Student: The target is an HTH merR-type domain-containing protein: MNLTIGKLAKSCNINVETIRYYQRIGLMRIPESTQSYRYYHQQDLETLSFIQKAKDAGLQLNEIKELLTLNLEDRVEVRHVIEQRLNKIDERIQELQGLKLRLSTWLDECKTTENECCPILMELKQQATTST
The starting design is a 63-residue minibinder: GPEELEDLIDAAFDAFIEGGIRDREEAERYFAERLAGVEDEAERRRLMKALQFAADVVIEAQQ

The predicted pose of the binder on its target:
Amino acid sequence: MNLTIGKLAKSCNINVETIRYYQRIGLMRIPESTQSYRYYHQQDLETLSFIQKAKDAGLQLNEIKELLTLNLEDRVEVRHVIEQRLNKIDERIQELQGLKLRLSTWLDECKTTENECCPILMELKQQATTST
Amino acid sequence: GPEELEDLIDAAFDAFIEGGIRDREEAERYFAERLAGVEDEAERRRLMKALQFAADVVIEAQQ
């Protein structure tokens, strides 16, 4: 299979510039030119597929780059990458739960008081100071 | 031309990689400062559009 970068991008439903960005950060190879074109092979399609599947599973590009360097038998190294990602996901969940609680509290206060001033807008319009 | 645009997009990618720019608003402020010295309005707009496109690519790729 010999694809131009445009055909490769179309096959994966992504921008050509996304492939170029992946190449610039070392996620994908840059093939040698033959005259005025670079040709991509089945391996490149498989690398793009790997990247897309890993992103869908919640991995970040730096983690995906690390995984691309590993072999099927590198179970300890793969587990380490996944464990670190899970920790980051837990951190994000805690942040979102905090956001949800804050907004829910503001909304409940707004619903249960007959205050002429909107408590939500009062909080957001406070003069900027050092946050706690 | 196409080669000039490609080089500009690459320079924008480098700014994200080396500069630690992580969101669209930060990117737009950074690019506006870089382009403030470009006197030709049409040229400035063209350059800003290319840089905004590069920012969108990076942000989408990192999702």
How does it sit on the target?

Tutor: Every structure and outcome here is computed, and none is measured. From the binder's first helix, Asp10 forms salt bridges with target Arg20 and Arg24, and Asp14 with Arg24. Binder Ile9 rests on target Glu17, Phe13 on Tyr21 and Arg24, and Ile17 on Tyr21 and Ile25.

From the third helix, Phe53 meets target Glu17, and Val57 meets Glu17 and Thr18. Binder Val58 and Ala61 lie against target Tyr21, while hydrogen bonds link binder Gln62 to that tyrosine and the Ala61 backbone to target Lys55. This design is our first baseline.

Student: Take the binder mutations glutamate 6 to tryptophan and phenylalanine 53 to tyrosine. Is binding stronger or weaker?

Tutor: Weaker, by prediction. In the baseline, Glu6 grazes target Arg20 and Phe53 leans on target Glu17. The candidate trades a charge for bulk and adds a hydroxyl, but it has no reliable pose, and neither mutation can be singled out.

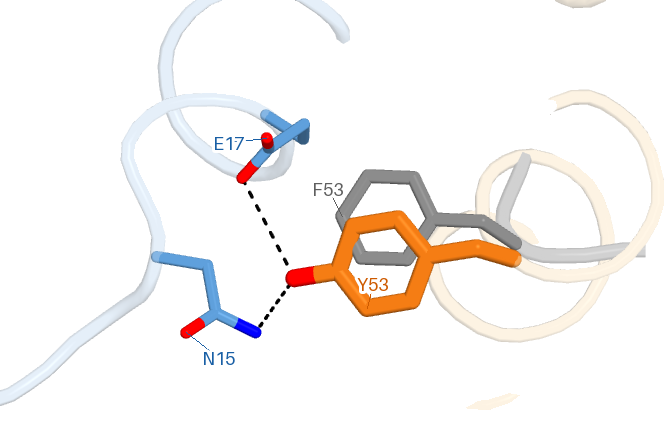
Phenylalanine 53 to tyrosine, with the old side chain gray, the new one orange, and target Asn15 and Glu17 blue. The close-ups each come from a single predicted structure, whose polar contacts are dashed; the discussion ignores those that don't recur across predictions.

Student: Valine 57 to lysine with glutamine 63 to tyrosine: good idea or bad?

Tutor: Bad; predicted binding drops sharply, and the placement becomes uncertain. Val57 fits against target Glu17 and Thr18, while Gln63, at the binder's tail, only brushes target Lys55. A long, charged lysine may suit the valine's spot poorly, though this pair cannot establish that.

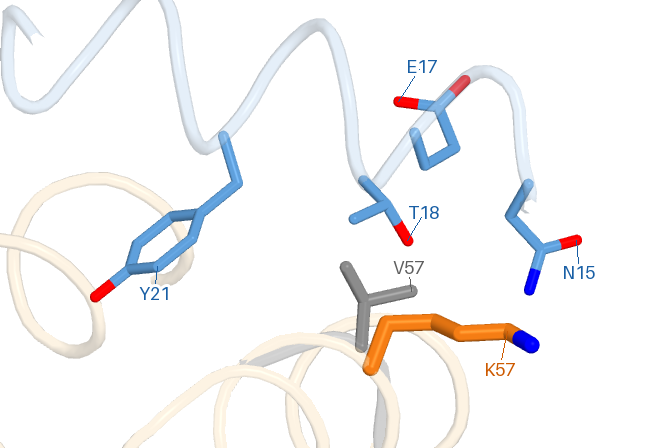
Valine 57 to lysine, laid onto the baseline pose, with target Asn15, Glu17, Thr18 and Tyr21.

Student: Would glutamate 25 to proline tighten or loosen the grip?

Tutor: Likely neither; the prediction is about level. This position in the binder's second helix has no lasting contact with the target as either residue. The baseline keeps glutamate.

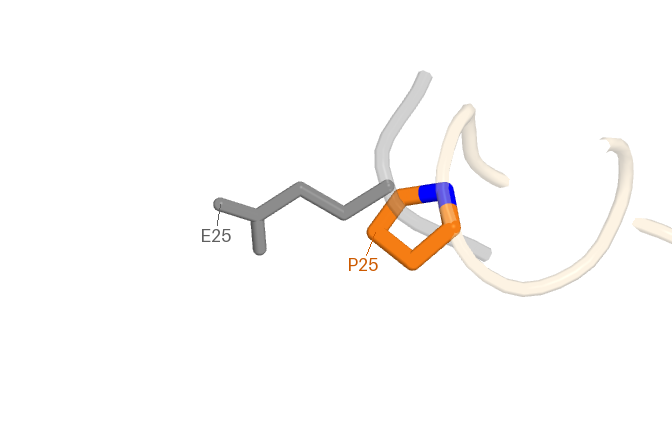
Glutamate 25 to proline, with no target residue near enough to draw.

Student: Which word fits binding after glycine 37 to glutamate, stronger or weaker?

Tutor: Much weaker, as modelled, with no dependable pose. Gly37 lies in a binder loop off the interface, so contacts don't explain this. Glycine allows backbone shapes that other residues resist, and the loop may need one.

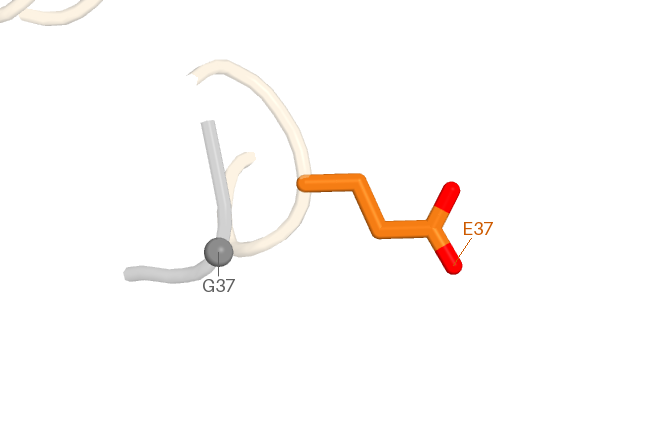
Glycine 37 to glutamate, laid onto the baseline pose, with no target residue in range.

Student: Is alanine 42 to glutamate a good idea?

Tutor: No, computed binding falls. Ala42 is in the binder's third helix but doesn't engage the target, and the candidate can't be placed with confidence, so the cause is unclear.

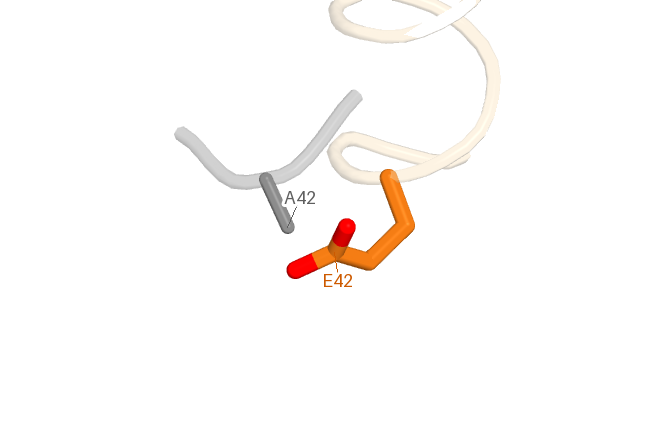
Alanine 42 to glutamate, with no target residue close enough to show.

Student: Do glutamate 6 to phenylalanine and valine 58 to leucine tighten the hold or loosen it?

Tutor: They are predicted to loosen it greatly, leaving no clear pose. The binder loses a negative charge near target Arg20 and enlarges the side chain against target Tyr21. Lost attraction or crowding could each contribute.

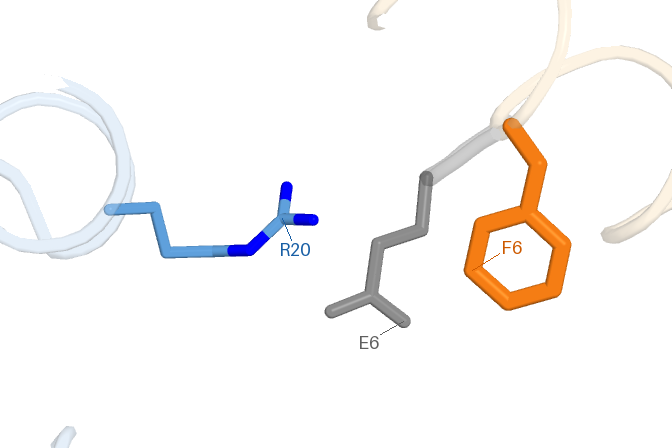
Glutamate 6 to phenylalanine, laid onto the baseline pose, with target Arg20.

Student: Stronger or weaker with phenylalanine 53 to isoleucine?

Tutor: Stronger, in the prediction. Where the ring rests on target Glu17, isoleucine hardly reaches it, but binder Val57 gains contact with target Tyr21. Perhaps the smaller side chain lets the third helix settle better. The new baseline carries Ile53.

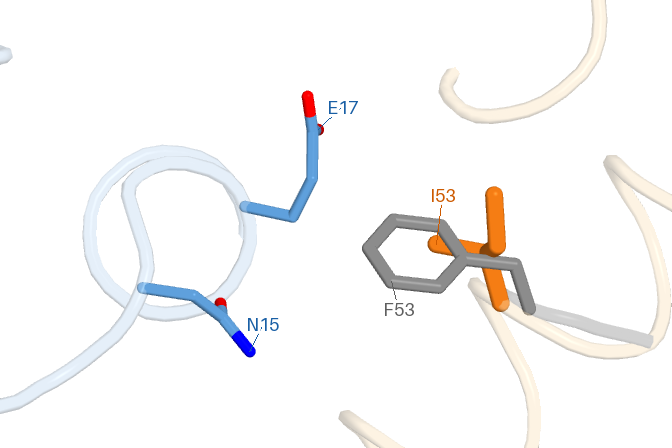
Phenylalanine 53 to isoleucine, with target Asn15 and Glu17.

Student: Arginine 44 to phenylalanine plus glutamine 62 to serine: good or bad for binding?

Tutor: Neither, really; predicted binding holds steady. In the binder's third helix, position 44 stays out of the interface either way. Gln62 now only skims target Tyr21, Gln60 and Leu61, and serine skims just Gln60, so there may be little to lose. Neither mutation is kept.

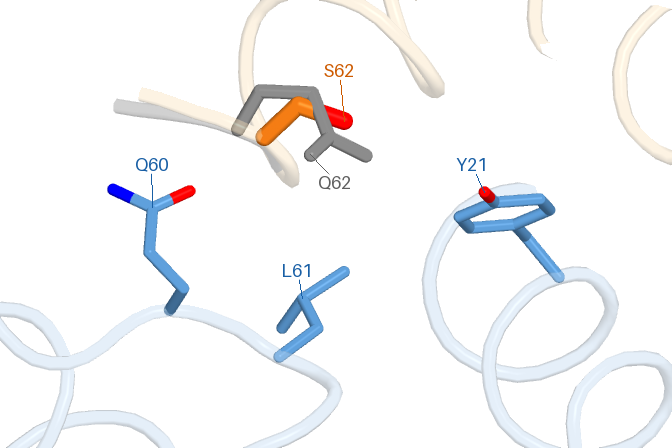
Glutamine 62 to serine, with target Tyr21, Gln60 and Leu61.

Student: Would glutamate 6 to glutamine make the grip tighter or looser?

Tutor: Far looser, as computed, with no trustworthy pose. In this baseline Glu6 lies near the like charge of target Glu17, so that contact doesn't explain why neutralizing it hurts. Since glutamine is about the same size, the charge itself may matter, perhaps by attracting the target's arginines.

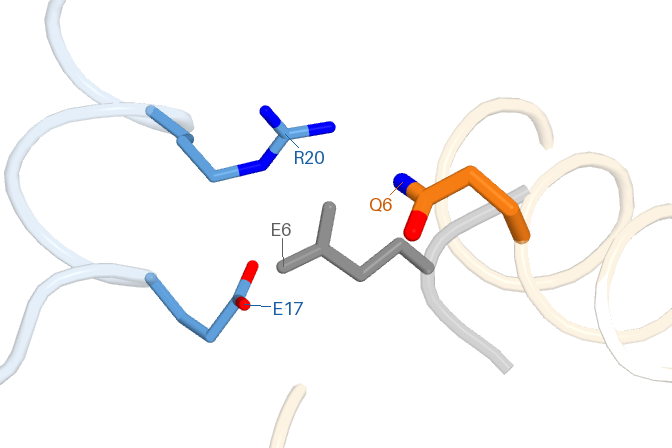
Glutamate 6 to glutamine, laid onto the baseline pose, with target Glu17 and Arg20.

Student: Does glutamate 26 to alanine give stronger or weaker binding?

Tutor: Stronger binding is predicted, and Ala26 joins the baseline. Neither residue keeps contact with the target from this spot in the second helix, so the interface offers no explanation. Alanine favors helices and might steady the binder's fold.

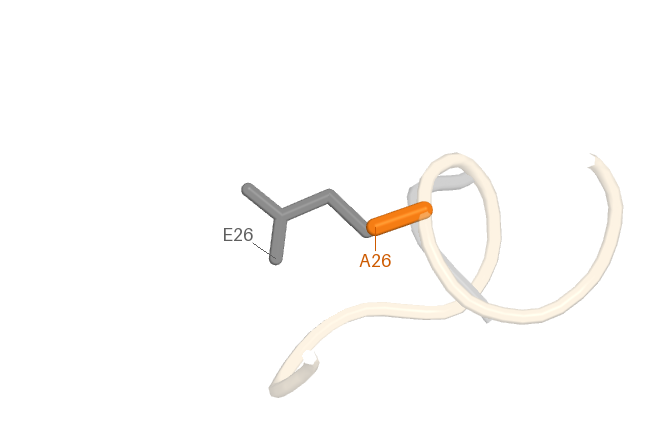
Glutamate 26 to alanine, with no target residue near enough to draw.

Student: Isoleucine 17 to glutamate: good idea or bad?

Tutor: Bad; expected affinity falls steeply. Binder Ile17 covers target Tyr21 and Ile25, whereas the glutamate forms a salt bridge with target Arg24. Binder Ile53 gains contact with target Asn15, but the binder loses Asp10's packing against target Arg24, Phe13's against target Glu17, and Glu60's backbone hydrogen bond to target Lys55. Another charge pair apparently cannot replace the hydrophobic contact.

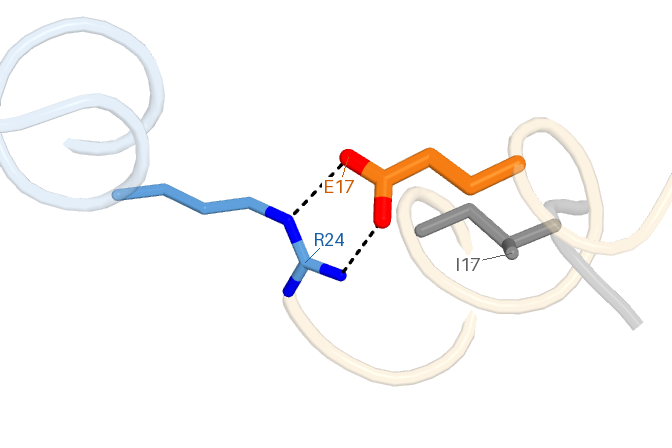
Isoleucine 17 to glutamate, with the old binder laid onto the new pose and target Arg24 drawn.

Student: Would isoleucine 17 to threonine tighten or loosen things?

Tutor: Loosen them a great deal, by prediction. Threonine hydrogen-bonds to target Arg24 instead of covering Tyr21 and Ile25, and the binder shifts. Its Ile53 again meets target Asn15, its Phe13 leaves target Glu17, and its Asp10 loses both packing and salt bridge with target Arg24. Both polar replacements suggest that this patch needs a nonpolar partner.

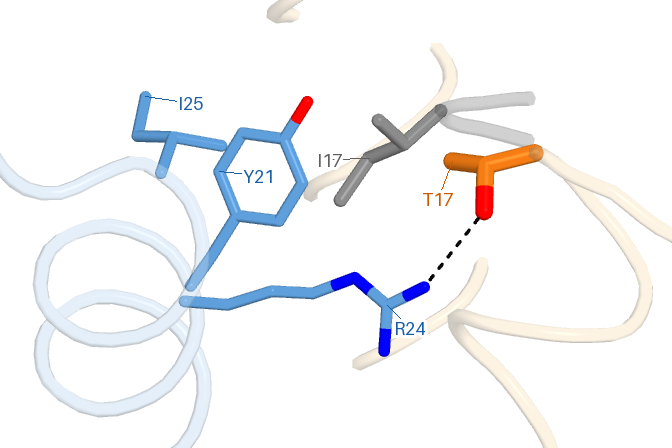
Isoleucine 17 to threonine, with target Tyr21, Arg24 and Ile25.

Student: Pick the word for glutamate 6 to serine: stronger or weaker?

Tutor: Weaker, by a wide predicted margin, and the pose is unresolved. In the current baseline, Glu6 forms a salt bridge with target Arg20, which short, neutral serine cannot do. As with glutamine, the likely loss is the charge.

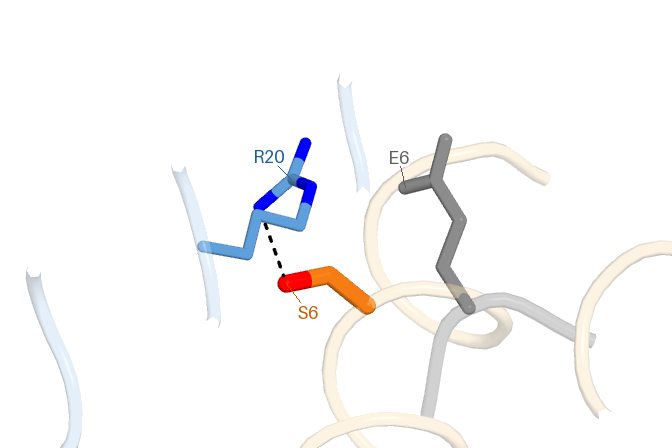
Glutamate 6 to serine, with target Arg20.

Student: Is leucine 5 to methionine with glutamine 62 to asparagine a good move or a bad one?

Tutor: A good one; modelled affinity rises. Binder position 5, in the first helix, has no consistent target contact before or after. Asn62 hydrogen-bonds to target Tyr21, replacing glutamine's glancing contacts with Tyr21, Gln60 and Leu61. The shorter amide may be better placed, but the credit can't be divided. Both mutations enter the baseline.

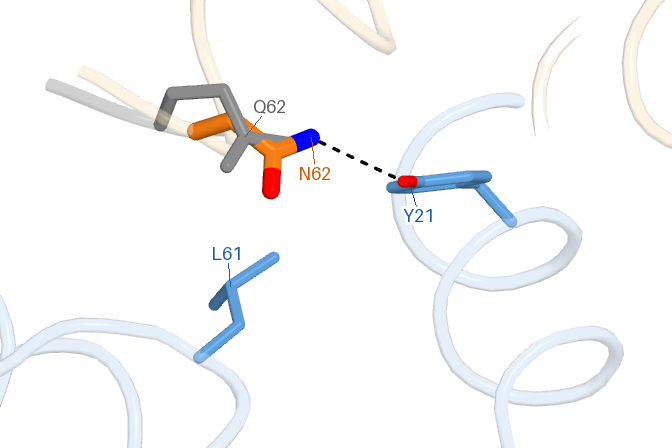
Glutamine 62 to asparagine, with target Tyr21 and Leu61.

Student: Does valine 57 to lysine, on its own, tighten or loosen the grip?

Tutor: It loosens the predicted grip severely, and no convincing pose emerges. Val57 nestles among target Glu17, Thr18 and Tyr21. Lysine could in principle pair with that glutamate, but the site seems to need something compact and nonpolar.

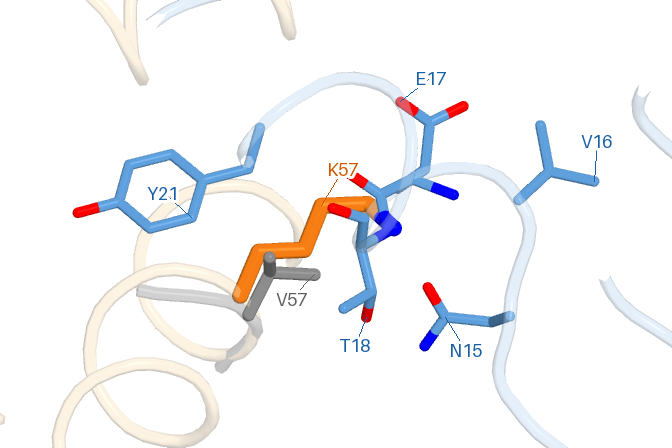
Valine 57 to lysine, laid onto the baseline pose, with target Asn15, Val16, Glu17, Thr18 and Tyr21.

Student: Aspartate 14 to glutamate and alanine 61 to glycine: stronger or weaker?

Tutor: Far weaker, as computed. Binder position 14 keeps its salt bridge to target Arg24. Gly61, however, only grazes target Lys55 and Leu61, losing alanine's packing against Tyr21 and backbone hydrogen bond to Lys55. Glycine's missing methyl and flexibility are plausible causes, though the longer acid may also contribute.

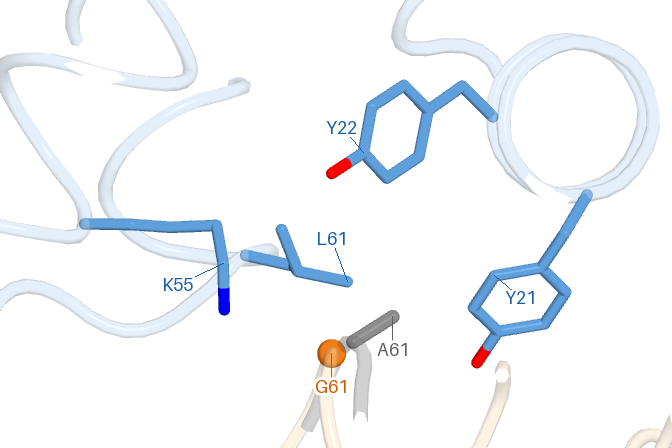
Alanine 61 to glycine, with target Tyr21, Tyr22, Lys55 and Leu61.

Student: How about phenylalanine 13 to alanine, good or bad?

Tutor: Bad; predicted binding drops a long way. The ring spans target Glu17, Arg20, Tyr21 and Arg24, and alanine reaches only the last two. Binder Ile17 also leaves target Tyr21 and Ile25, and Asp10 stops packing against target Arg24. New contacts from binder Met5, Glu6 and Ile9 to target Glu17, Arg38 and Tyr21, respectively, don't compensate. The ring probably anchors its neighbors.

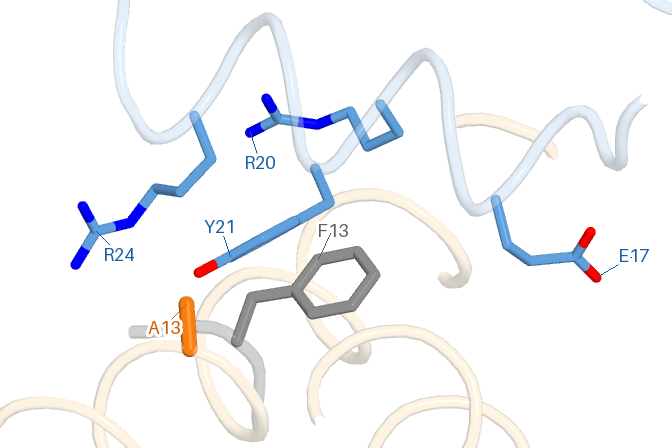
Phenylalanine 13 to alanine, with target Glu17, Arg20, Tyr21 and Arg24.

Student: Would isoleucine 9 to lysine tighten or loosen the hold?

Tutor: Loosen it, the prediction says. Lysine keeps isoleucine's contact with target Glu17 and adds a salt bridge, but binder Glu6 stops packing against target Arg20, and Phe13 against target Glu17 and Arg20. The disturbed packing seems to outweigh the new pair.

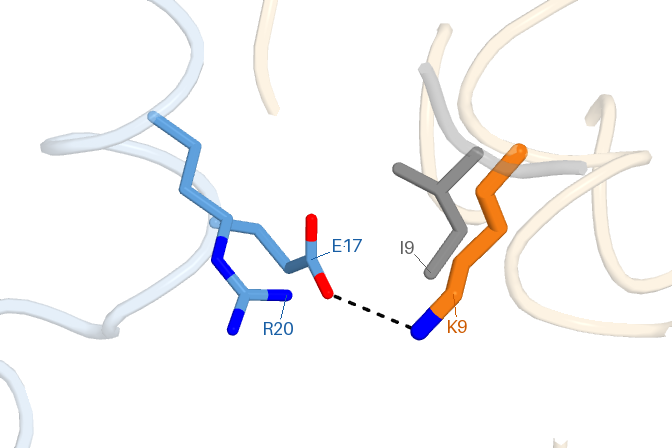
Isoleucine 9 to lysine, with target Glu17 and Arg20.

Student: Which design comes out best overall?

Tutor: This one: GPEEMEDLIDAAFDAFIEGGIRDREAAERYFAERLAGVEDEAERRRLMKALQIAADVVIEANQ
It carries leucine 5 to methionine, glutamate 26 to alanine, phenylalanine 53 to isoleucine and glutamine 62 to asparagine. It is predicted to bind far better than the start, with a confidently modelled interface.

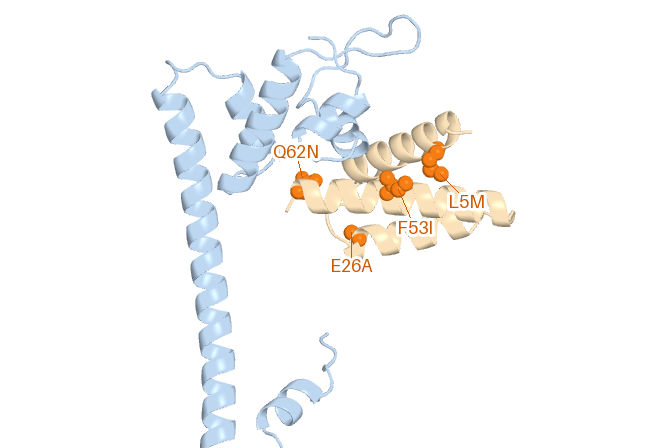
The final complex, with the target pale blue, the binder pale orange, and side chains that differ from the start as orange spheres.

Student: So what does this target want from a binder?

Tutor: The predictions favor a nonpolar cluster around target Tyr21: on the binder, a large ring at 13, hydrophobic Ile17, and compact Val57, Val58 and Ala61, with Asn62 offering a hydrogen bond. Alongside, they favor binder acids at 6, 10 and 14 facing target Arg20 and Arg24, and nonpolar Ile9 against target Glu17. They also prefer isoleucine to phenylalanine at binder position 53 and, away from the interface, Ala26, Gly37 and Ala42.

They argue against removing the binder's charge at 6, shrinking the ring at 13, making 17 polar, or putting lysine at 9 or 57. Here, a new salt bridge that costs existing packing is predicted to be a poor trade.